The target was a DUF971 domain-containing protein from Alphaproteobacteria, with the sequence: MSSTYQSFRIEWQGIRIEIRWAPNWTNSSKYPVAHLELISDGRVKLPVTETGYRSHFTSREAVEEHGGPVAFAIAWLDHEAQSETWQCHVDQGKQLSLF

The starting binder was an antibody Fv, with the sequences: VH: EVQLLESGGGLVQPGGSLRLSCAASGFFFLLYDMNWVRQAPGKGLEWVSSIEQGGGDTYYADSLKGRFTISRDNSKNTLYLQMNSLRAEDTAVYYCARQSLFYLSIWGQGTLVTVSS VL: QSVLTQPPSASGTPGQRVTISCTGTSSNIGYISSVSWYQQLPGTAPKLLIYGNNKRASGVPNRFSGSKSGTSASLAISGLRSEDFADYYCGTSLSGSGEFVFGGGTRLEIK

The predicted pose of the binder on its target:
């Protein structure tokens, strides 16, 4: 039995994102560690990362409470998108597109 | 069984210091952000501080202004709150809480801190 | 000052339905994206009832439900029982700051 990543692709606020999920990353741990990765297409900024890549080690339980890795990632992105920093980033993008 | 057990509360004079501990069991402590929440007698819940998994980033309520320090020892499954320069308004029950994403999923029973002459 | 506003009290009779509101303040730090609800029975620690706006914590009866619209969230308790006498708090993590905040709490009385 080996830890493997499941891959999901979503579009969030017009940004394509790959979600990678390893529900049993350690395999041999007394408490299994899960791993979640968010990777934006073109490595564009997300509310949870300046570089377009976010690694998150977590428990399987914490992710499954939200209905799995896709639902967890969307909840995380939606919540952090409420920040003034992200809203300012979105507004600046609109201004540039008008140019 | 998932449990959080606070200790270290007691009576202290204004200007004094206390260190609270919270022993965690039944879950992988390293993977969870941890919080302190307090409740003054007859009052509502007030968030005090949080520390991210791994112990890197810490956050504090503005009202504490550097008097309190949160820390964790992941090898001992223990969360700490160092409280310095204590004031009467710091009198409260202090709860330890485990954070899942955006909510506090598990709470301890609390430890009472009384700051009085 | 609390970012979340709750009525200080609510009441109902056994068997009725009651709702408790939780509203973002005029500072409008944005929409509350994930609201949680906590029950504190007299003399006890708080416990999680609702997370993610509308998901029940393990062991919480289905007569407790949550909802959210814009900057406002509601906890609904149907089939009220005397054991529901408690303080109820809404809470959320503030995005971008790492802070957690609570509403002021609502004392629910069962008449």
């Amino acid at each position: 039995m080996s830890s493997t990543y499941q891959s999901f692709r979503i579009e969030w606020q017009g940004i394509r994102i790959e979600i990678r999920w390893a529900p049993n990353w350690t395999n041999s741990s007394k408490y299994p560690v899960a791993h979640l990765e968010l990777i934006s297409d073109g490595r564009v900024k997300l509310p949870v990362t300046e570089t377009g890549y976010r690694s998150h080690f977590t428990s399987r339980e914490a992710v499954e409470e939200h209905g799995g890795p896709v639902a967890f990632a969307i909840a995380w992105l939606d919540h952090e998108a409420q920040s003034e920093t992200w809203q300012c980033h979105v507004d600046q993008g609109k201004q540039l597109s008008l140019f | 069984e998932v449990q959080l057990l606070e200790s270290g509360g007691g009576l202290v004079q204004p200007g004094g210091s206390l260190r609270l501990s919270c022993a965690a069991s039944g879950f992988f402590f390293l993977l969870y952000d941890m919080n302190w929440v307090r409740q003054a007698p007859g009052k509502g819940l007030e968030w005090v501080s949080s520390i991210e998994q791994g112990g890197g980033d810490t956050y504090y309520a503005d009202s504490l202004k550097g008097r309190f320090t949160i820390s964790r020892d992941n090898s001992k499954n223990t969360l700490y709150l160092q409280m310095n320069s204590l004031r009467a308004e710091d009198t409260a029950v202090y709860y330890c809480a485990r954070q899942s994403l955006f909510y506090l999923s598990i709470w301890g029973q609390g430890t009472l801190v009384t700051v009085s002459s | 000052q609390s970012v979340l506003t709750q009525p200080p009290s609510a009441s109902g009779t056994p068997g009725q339905r009651v709702t408790i509101s939780c509203t973002g303040t005029s500072s409008n730090i944005g929409y509350i994206s994930s609201v949680s609800w906590y029950q504190q029975l007299p003399g006890t620690a708080p416990k999680l009832l609702i997370y993610g706006n509308n998901k029940r914590a393990s062991g919480v009866p289905n007569r407790f439900s949550g909802s959210k619209s814009g900057t406002s969230a509601s906890l609904a308790i149907s089939g009220l029982r005397s054991e529901d006498f408690a303080d109820y708090y809404c809470g959320t993590s503030l995005s971008g700051s790492g802070e957690f905040v609570f509403g002021g709490g609502t004392r629910l009385e069962i008449k």

Binder residues are marked HC (heavy chain) or LC (light chain), and unmarked residues belong to the target. Numbering runs sequentially along each chain. All structures and binding changes described here were predicted by computation, not observed in an experiment.

The site could be read in three parts. Target Tyr31, Val33 and the stretch from Phe57 to Ser59 met the binder's CDR-H1 and CDR-H2 loops. A helical surface bearing Glu65, His66, Phe72 and Trp76 received CDR-H3, with framework residue LC Tyr51 alongside. The region from His79 to Ser83 faced mainly CDR-L1 and CDR-L3. Each design was made from, and compared with, the best one so far, called the baseline.

The first design carried LC Ser93Lys, at a CDR-L3 position whose backbone hydrogen-bonded to target His79. The substitution increased the predicted affinity, and this design became the baseline. The lysine kept the backbone bond and added a salt bridge with Glu80, while HC Phe102 gained contact with Ala75. A bond made through the backbone leaves the side chain free for other work, and pairing it with a nearby charge probably supplied the gain.

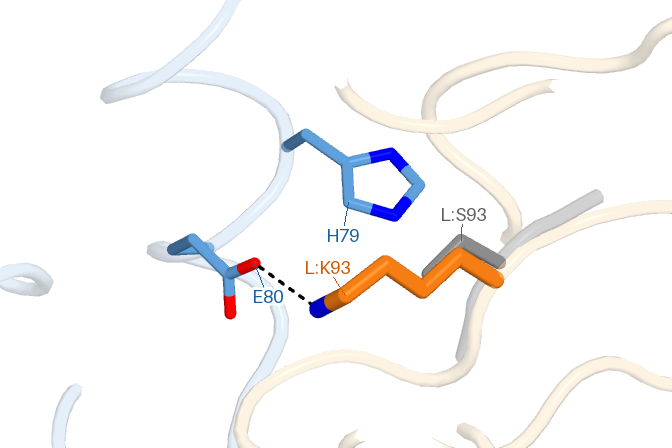
LC Ser93Lys is shown with target His79 and Glu80, with the old side chain in gray, the new one in orange and target residues in blue. Only one of the repeated predictions is pictured each time, with dashes for its possible hydrogen bonds; some don't hold up in repeat predictions, and the text doesn't count them.

In HC Gln53Glu + LC Ser34Arg, the original glutamine hydrogen-bonded to the backbone of target Phe57, and the serine only grazed His79. The prediction for the pair was greatly reduced binding. The complex could not be modelled with confidence, so no new contacts could be described, and the loss could not be assigned to either substitution.

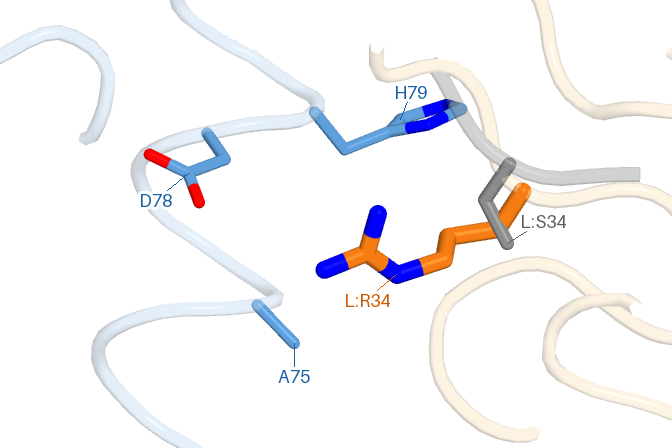
LC Ser34Arg is shown with target Ala75, Asp78 and His79.

HC Leu101Phe enlarged a CDR-H3 residue that rested against target His66, Phe72 and Trp76. In this variant, modelled binding was weaker than in the baseline. The phenylalanine kept those partners and reached Ala75, but HC Phe102 lost its own contact with that alanine. The ring may simply have competed with its neighbor for space.

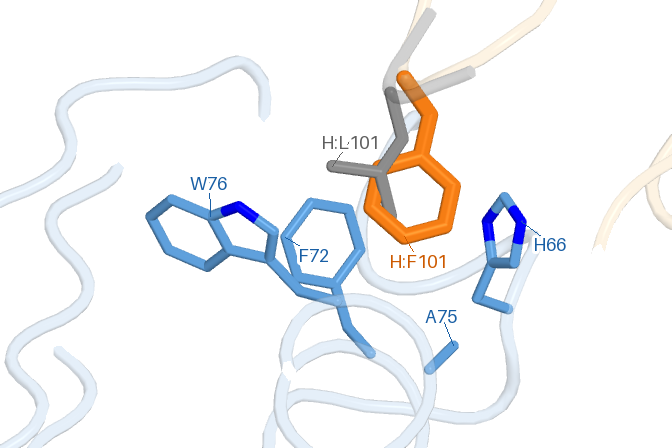
HC Leu101Phe is shown with target His66, Phe72, Ala75 and Trp76.

HC Leu31Val shortened a CDR-H1 side chain that lay across target Val33, Phe57, Thr58 and Ser59. In the calculation, this appeared to hurt binding. Valine still touched Val33 and Phe57 but no longer met Thr58 or Ser59, suggesting that the position needed the reach of leucine as well as its hydrophobicity.

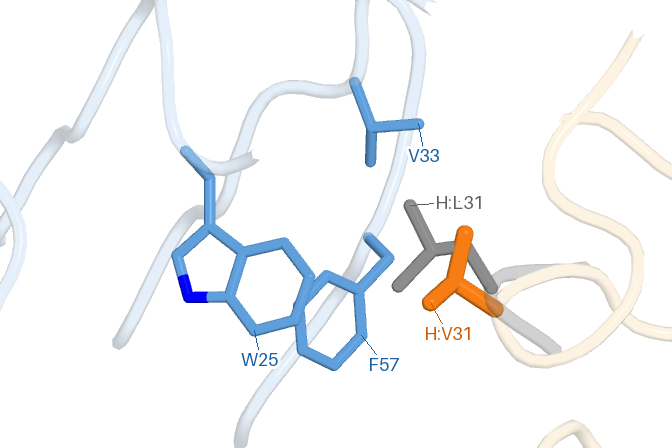
HC Leu31Val is shown with target Trp25, Val33 and Phe57, with the old binder superimposed on the new pose.

HC Phe102Tyr added a hydroxyl to a CDR-H3 ring that contacted target Ala75 and His79. The change lowered the computed affinity. Tyrosine lay against Trp76 and His79 and gave up Ala75. Its hydroxyl found no hydrogen bond to the target, so it may have shifted the ring without offering anything in return.

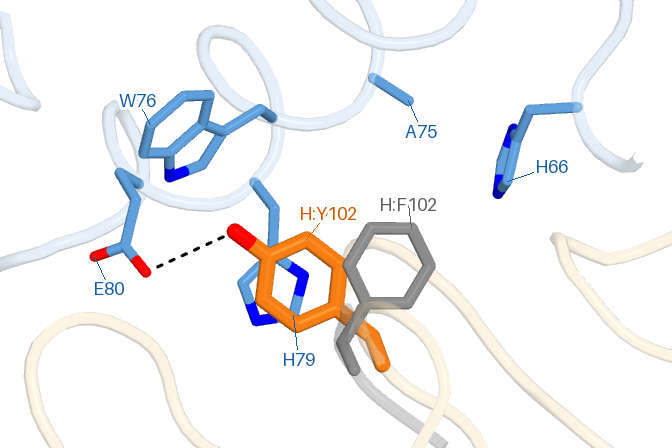
HC Phe102Tyr is shown with target His66, Ala75, Trp76, His79 and Glu80.

HC Ser100Arg replaced a CDR-H3 serine that only brushed target Glu65. Binding was predicted to fall sharply. The arginine formed a salt bridge with Glu65 and touched Ala62, but LC Tyr51 lost its hydrogen bond to the Glu65 backbone. Accommodating so large a side chain probably disturbed the interface more than the new charge pair could repay.

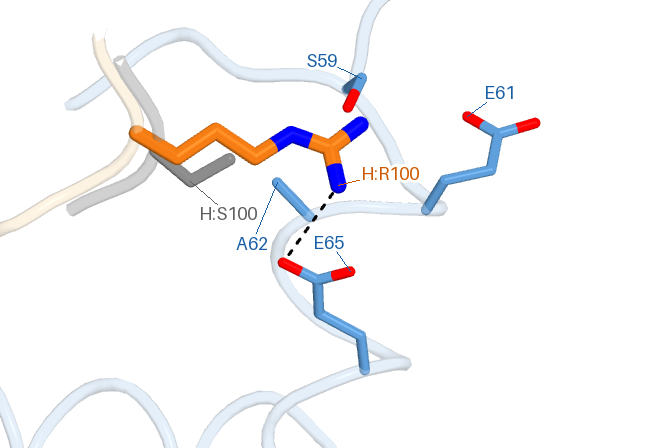
HC Ser100Arg is shown with target Ser59, Glu61, Ala62 and Glu65.

LC Ser95Ala removed the hydroxyl from a CDR-L3 serine that hydrogen-bonded to the backbone of target His79 and sat against Glu80, Gln82 and Ser83. Modelled binding was stronger than in the baseline, and the substitution was carried forward. Alanine lost the hydrogen bond but nestled against His79, Glu80, Gln82 and Ser83, and LC Ser34 also settled against His79. A polar group must shed water to enter an interface, and the serine's bond may not have covered that cost.

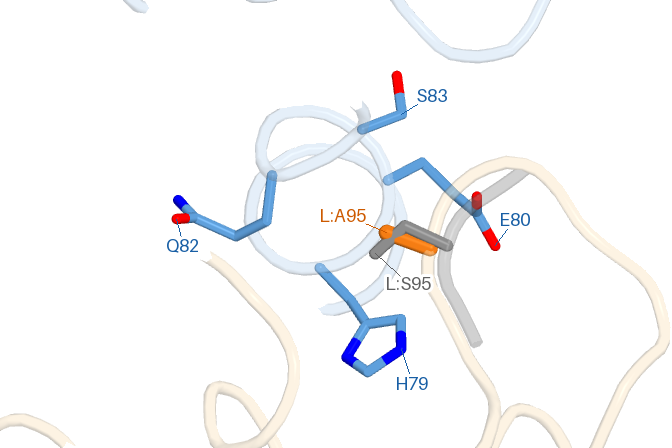
LC Ser95Ala is shown with target His79, Glu80, Gln82 and Ser83.

HC Phe102Trp + LC Thr92Val altered both CDR3 loops. The phenylalanine now contacted target Ala75, Trp76 and His79, while the threonine scarcely reached His79. The pair appeared to hurt predicted binding severely. Tryptophan added His66 to the old contacts, and valine made no lasting contact. Elsewhere, HC Leu101 lost Trp76, HC Leu31 lost Ser59, and HC Tyr32 lost its hydrogen bond to Ser59. The bulky indole may have displaced the heavy chain, although its effect was not separated from that of the valine.

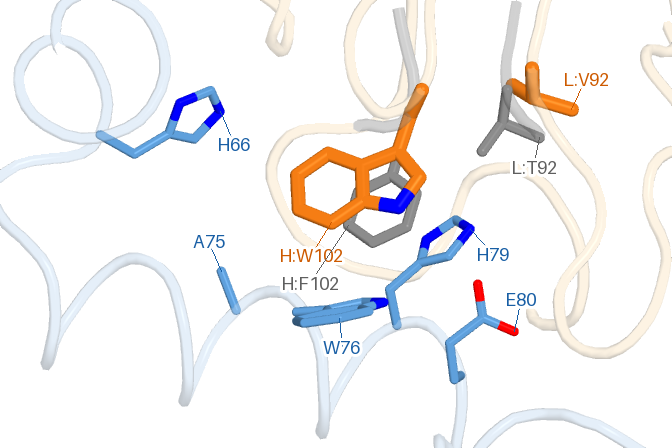
HC Phe102Trp + LC Thr92Val is shown with target His66, Ala75, Trp76, His79 and Glu80.

HC Phe27Tyr modified a CDR-H1 ring in glancing contact with target Tyr31. The substitution left the predicted affinity about the same and was not retained. The tyrosine's contact was just as marginal, so the added hydroxyl presumably had little to act on.

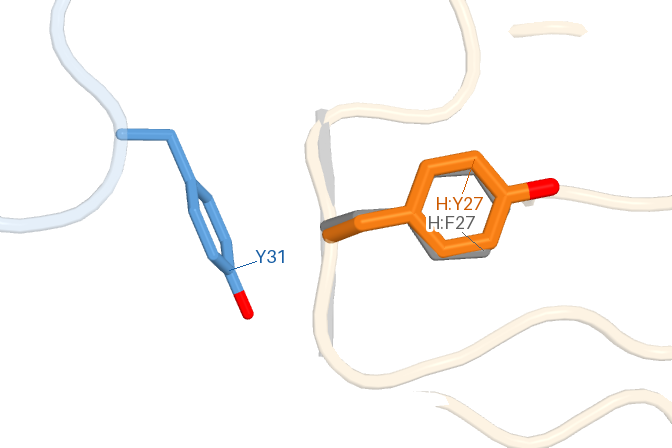
HC Phe27Tyr is shown with target Tyr31.

LC Tyr31Arg replaced a CDR-L1 residue that had no consistent contact with the target. The prediction was essentially no change in binding, and the baseline stood. Arginine skimmed Gln82, while LC Ser34 lost its contact with His79. The new charge formed no salt bridge and apparently contributed little.

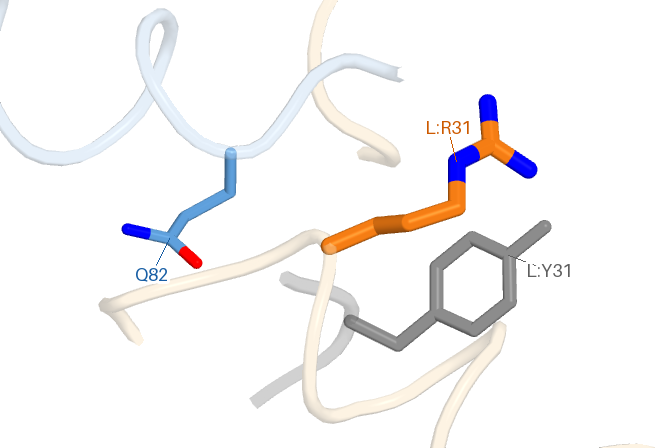
LC Tyr31Arg is shown with target Gln82.

HC Tyr32Asp exchanged a CDR-H1 tyrosine that hydrogen-bonded to target Ser59 for a short acidic residue. This variant was computed to bind more weakly than the baseline. Aspartate made no stable contact, HC Leu31 lost Ser59, and LC Tyr51 no longer rested against Glu65. The tyrosine's long reach to Ser59 probably helped to seat the surrounding residues as well.

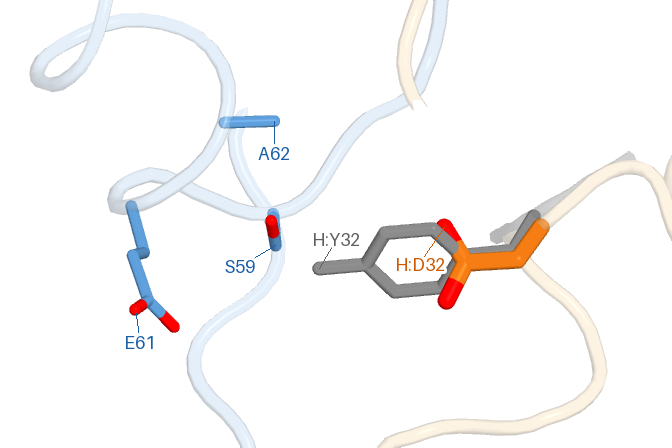
HC Tyr32Asp is shown with target Ser59, Glu61 and Ala62.

HC Leu101Trp + HC Phe102Leu reversed the order of aliphatic and aromatic side chains in this part of CDR-H3. The leucine had touched target His66, Phe72 and Trp76, and the phenylalanine Ala75, Trp76 and His79. In the model, binding appeared to suffer greatly. Tryptophan added Ala75, but the new leucine retained only His79. The hydrogen bonds from HC Tyr32 and LC Tyr51 disappeared, as did the contact of LC Ser34 with His79. The placement of bulk seemed to matter, although neither substitution was tested alone.

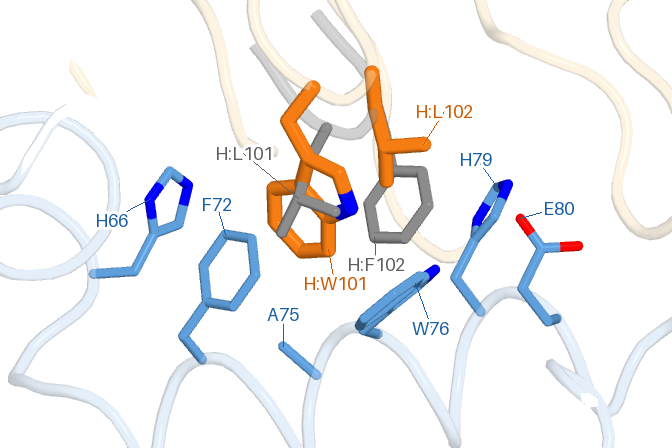
HC Leu101Trp + HC Phe102Leu is shown with target His66, Phe72, Ala75, Trp76, His79 and Glu80.

HC Leu101Gly removed the side chain that met target His66, Phe72 and Trp76. The change greatly decreased the expected affinity. Glycine had no persistent contact with the target, LC Ser34 lost His79, and LC Tyr51 lost its bond to the Glu65 backbone. Leaving the aromatic patch uncovered was the likely cost, perhaps compounded by a more flexible loop.

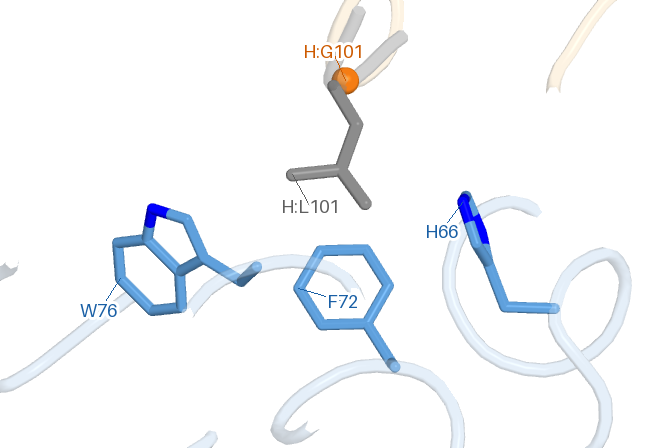
HC Leu101Gly is shown with target His66, Phe72 and Trp76.

HC Leu101Ala offered the same patch a methyl group in place of the leucine side chain. Here too, the prediction was much reduced binding. Alanine touched only Phe72. Taken with the glycine and phenylalanine designs, this suggested that leucine was close to the size and shape the patch could use, and that too little bulk cost more than a modest excess.

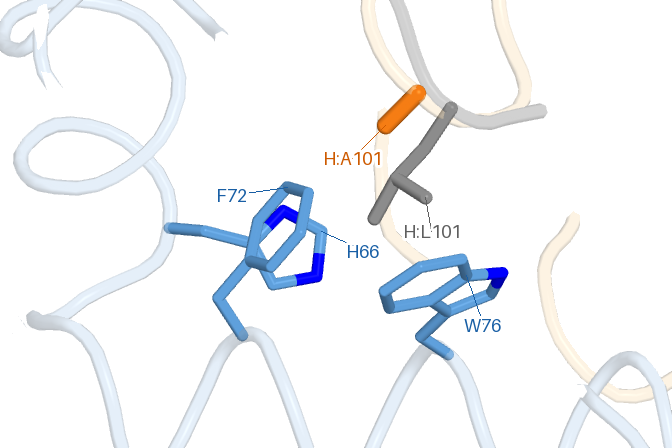
HC Leu101Ala is shown with target His66, Phe72 and Trp76.

HC Phe28Ile + LC Glu99Ile replaced a CDR-H1 ring lying against target Tyr31 and Val33, together with a CDR-L3 glutamate that had no regular partner on the target. Predicted binding was stronger than in the baseline, and both substitutions were carried forward. HC Ile28 kept Tyr31 and exchanged Val33 for Pro32, and HC Tyr103 gained a hydrogen bond to His66. LC Ile99 made no sustained contact. A better fit to the target loop may have helped, as may the removal of a negative charge from a binder facing several glutamates, but the two effects could not be separated.

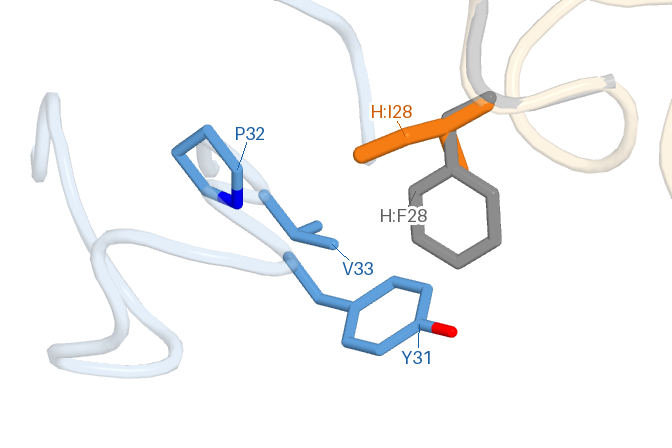
HC Phe28Ile is shown with target Tyr31, Pro32 and Val33.

HC Leu31Gln put an amide where leucine spanned target Val33, Phe57, Thr58 and Ser59. It appeared to do large harm to the computed binding. Glutamine hydrogen-bonded to the Pro32 backbone and kept Val33 and Thr58, but lost Phe57 and Ser59. HC Ile28 also lost Pro32, HC Tyr103 its bond to His66, and LC Ser34 its contact with His79. The new hydrogen bond was probably a poor trade for broad nonpolar contact.

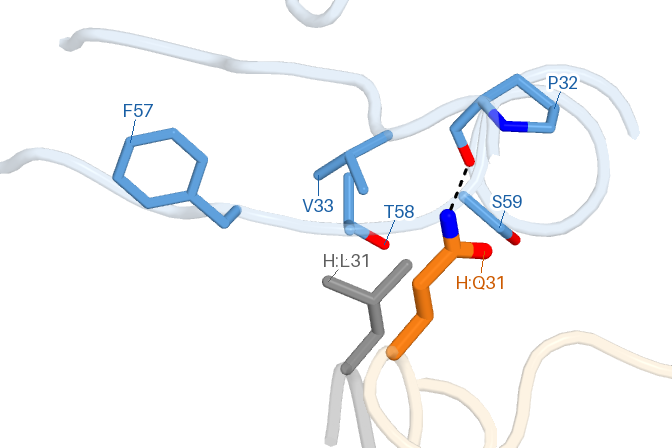
HC Leu31Gln is shown with target Pro32, Val33, Phe57, Thr58 and Ser59.

LC Ala95Asn placed a larger, polar side chain where alanine touched target Glu80, Gln82 and Ser83. The substitution decreased the predicted affinity by a wide margin. Asparagine restored the hydrogen bond to the His79 backbone that serine had made, but of the alanine's contacts it kept only Ser83. Since both polar residues fared worse than alanine, a close fit seemed to matter more here than that bond.

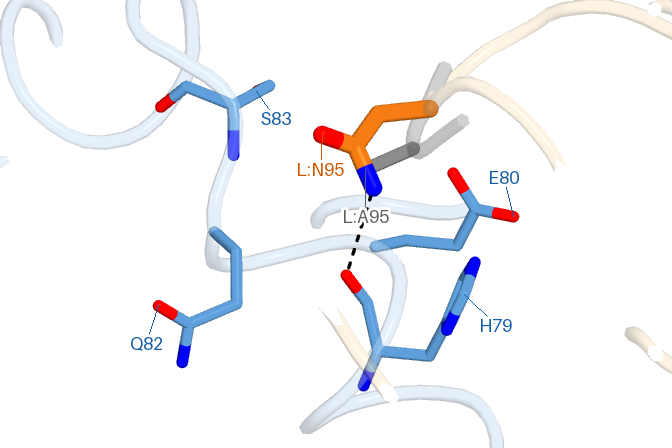
LC Ala95Asn is shown with target His79, Glu80, Gln82 and Ser83.

The best design overall was HC Phe28Ile + LC Ser93Lys + LC Ser95Ala + LC Glu99Ile. It was predicted to bind far better than the starting antibody, and its interface was modelled with confidence. Its sequences were: VH: EVQLLESGGGLVQPGGSLRLSCAASGFIFLLYDMNWVRQAPGKGLEWVSSIEQGGGDTYYADSLKGRFTISRDNSKNTLYLQMNSLRAEDTAVYYCARQSLFYLSIWGQGTLVTVSS VL: QSVLTQPPSASGTPGQRVTISCTGTSSNIGYISSVSWYQQLPGTAPKLLIYGNNKRASGVPNRFSGSKSGTSASLAISGLRSEDFADYYCGTKLAGSGIFVFGGGTRLEIK

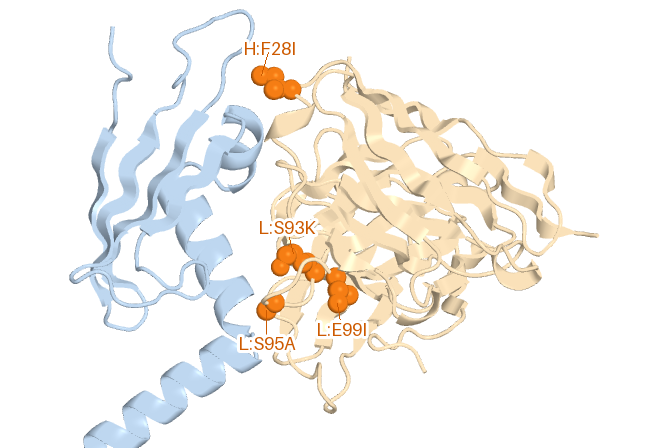
The whole final complex is shown with the target in pale blue, the binder in pale orange and the side chains that differ from the start as orange spheres.

On the target's helical surface, the predictions favored hydrophobic side chains of closely matched size. Leucine at HC 101 covered His66, Phe72 and Trp76, and phenylalanine at HC 102 covered Ala75, Trp76 and His79. Another leucine, at HC 31, spanned Val33 and Phe57 to Ser59. Hydrogen bonds surrounded these contacts, from HC Tyr32 to Ser59, HC Gln53 to the Phe57 backbone, HC Tyr103 to Glu65 and His66, LC Tyr51 to the Glu65 backbone, and LC Ser33 to His79. Of those binder residues, only HC Tyr32 was tested alone.

Around target His79 to Ser83, the predictions favored a lysine at LC 93 to pair with Glu80 and a small nonpolar residue at LC 95. Isoleucines at HC 28 and LC 99 were favored as a pair, while the substitutions tried at HC 27 and LC 31 made little difference. The changes to avoid were shrinking or enlarging HC Leu101, adding a hydroxyl to HC Phe102, shortening HC Leu31 or making it polar, and placing aspartate at HC 32, arginine at HC 100 or asparagine at LC 95. In these models, a side chain that gained a salt bridge or hydrogen bond was worth having only when the packing and bonds around it were preserved.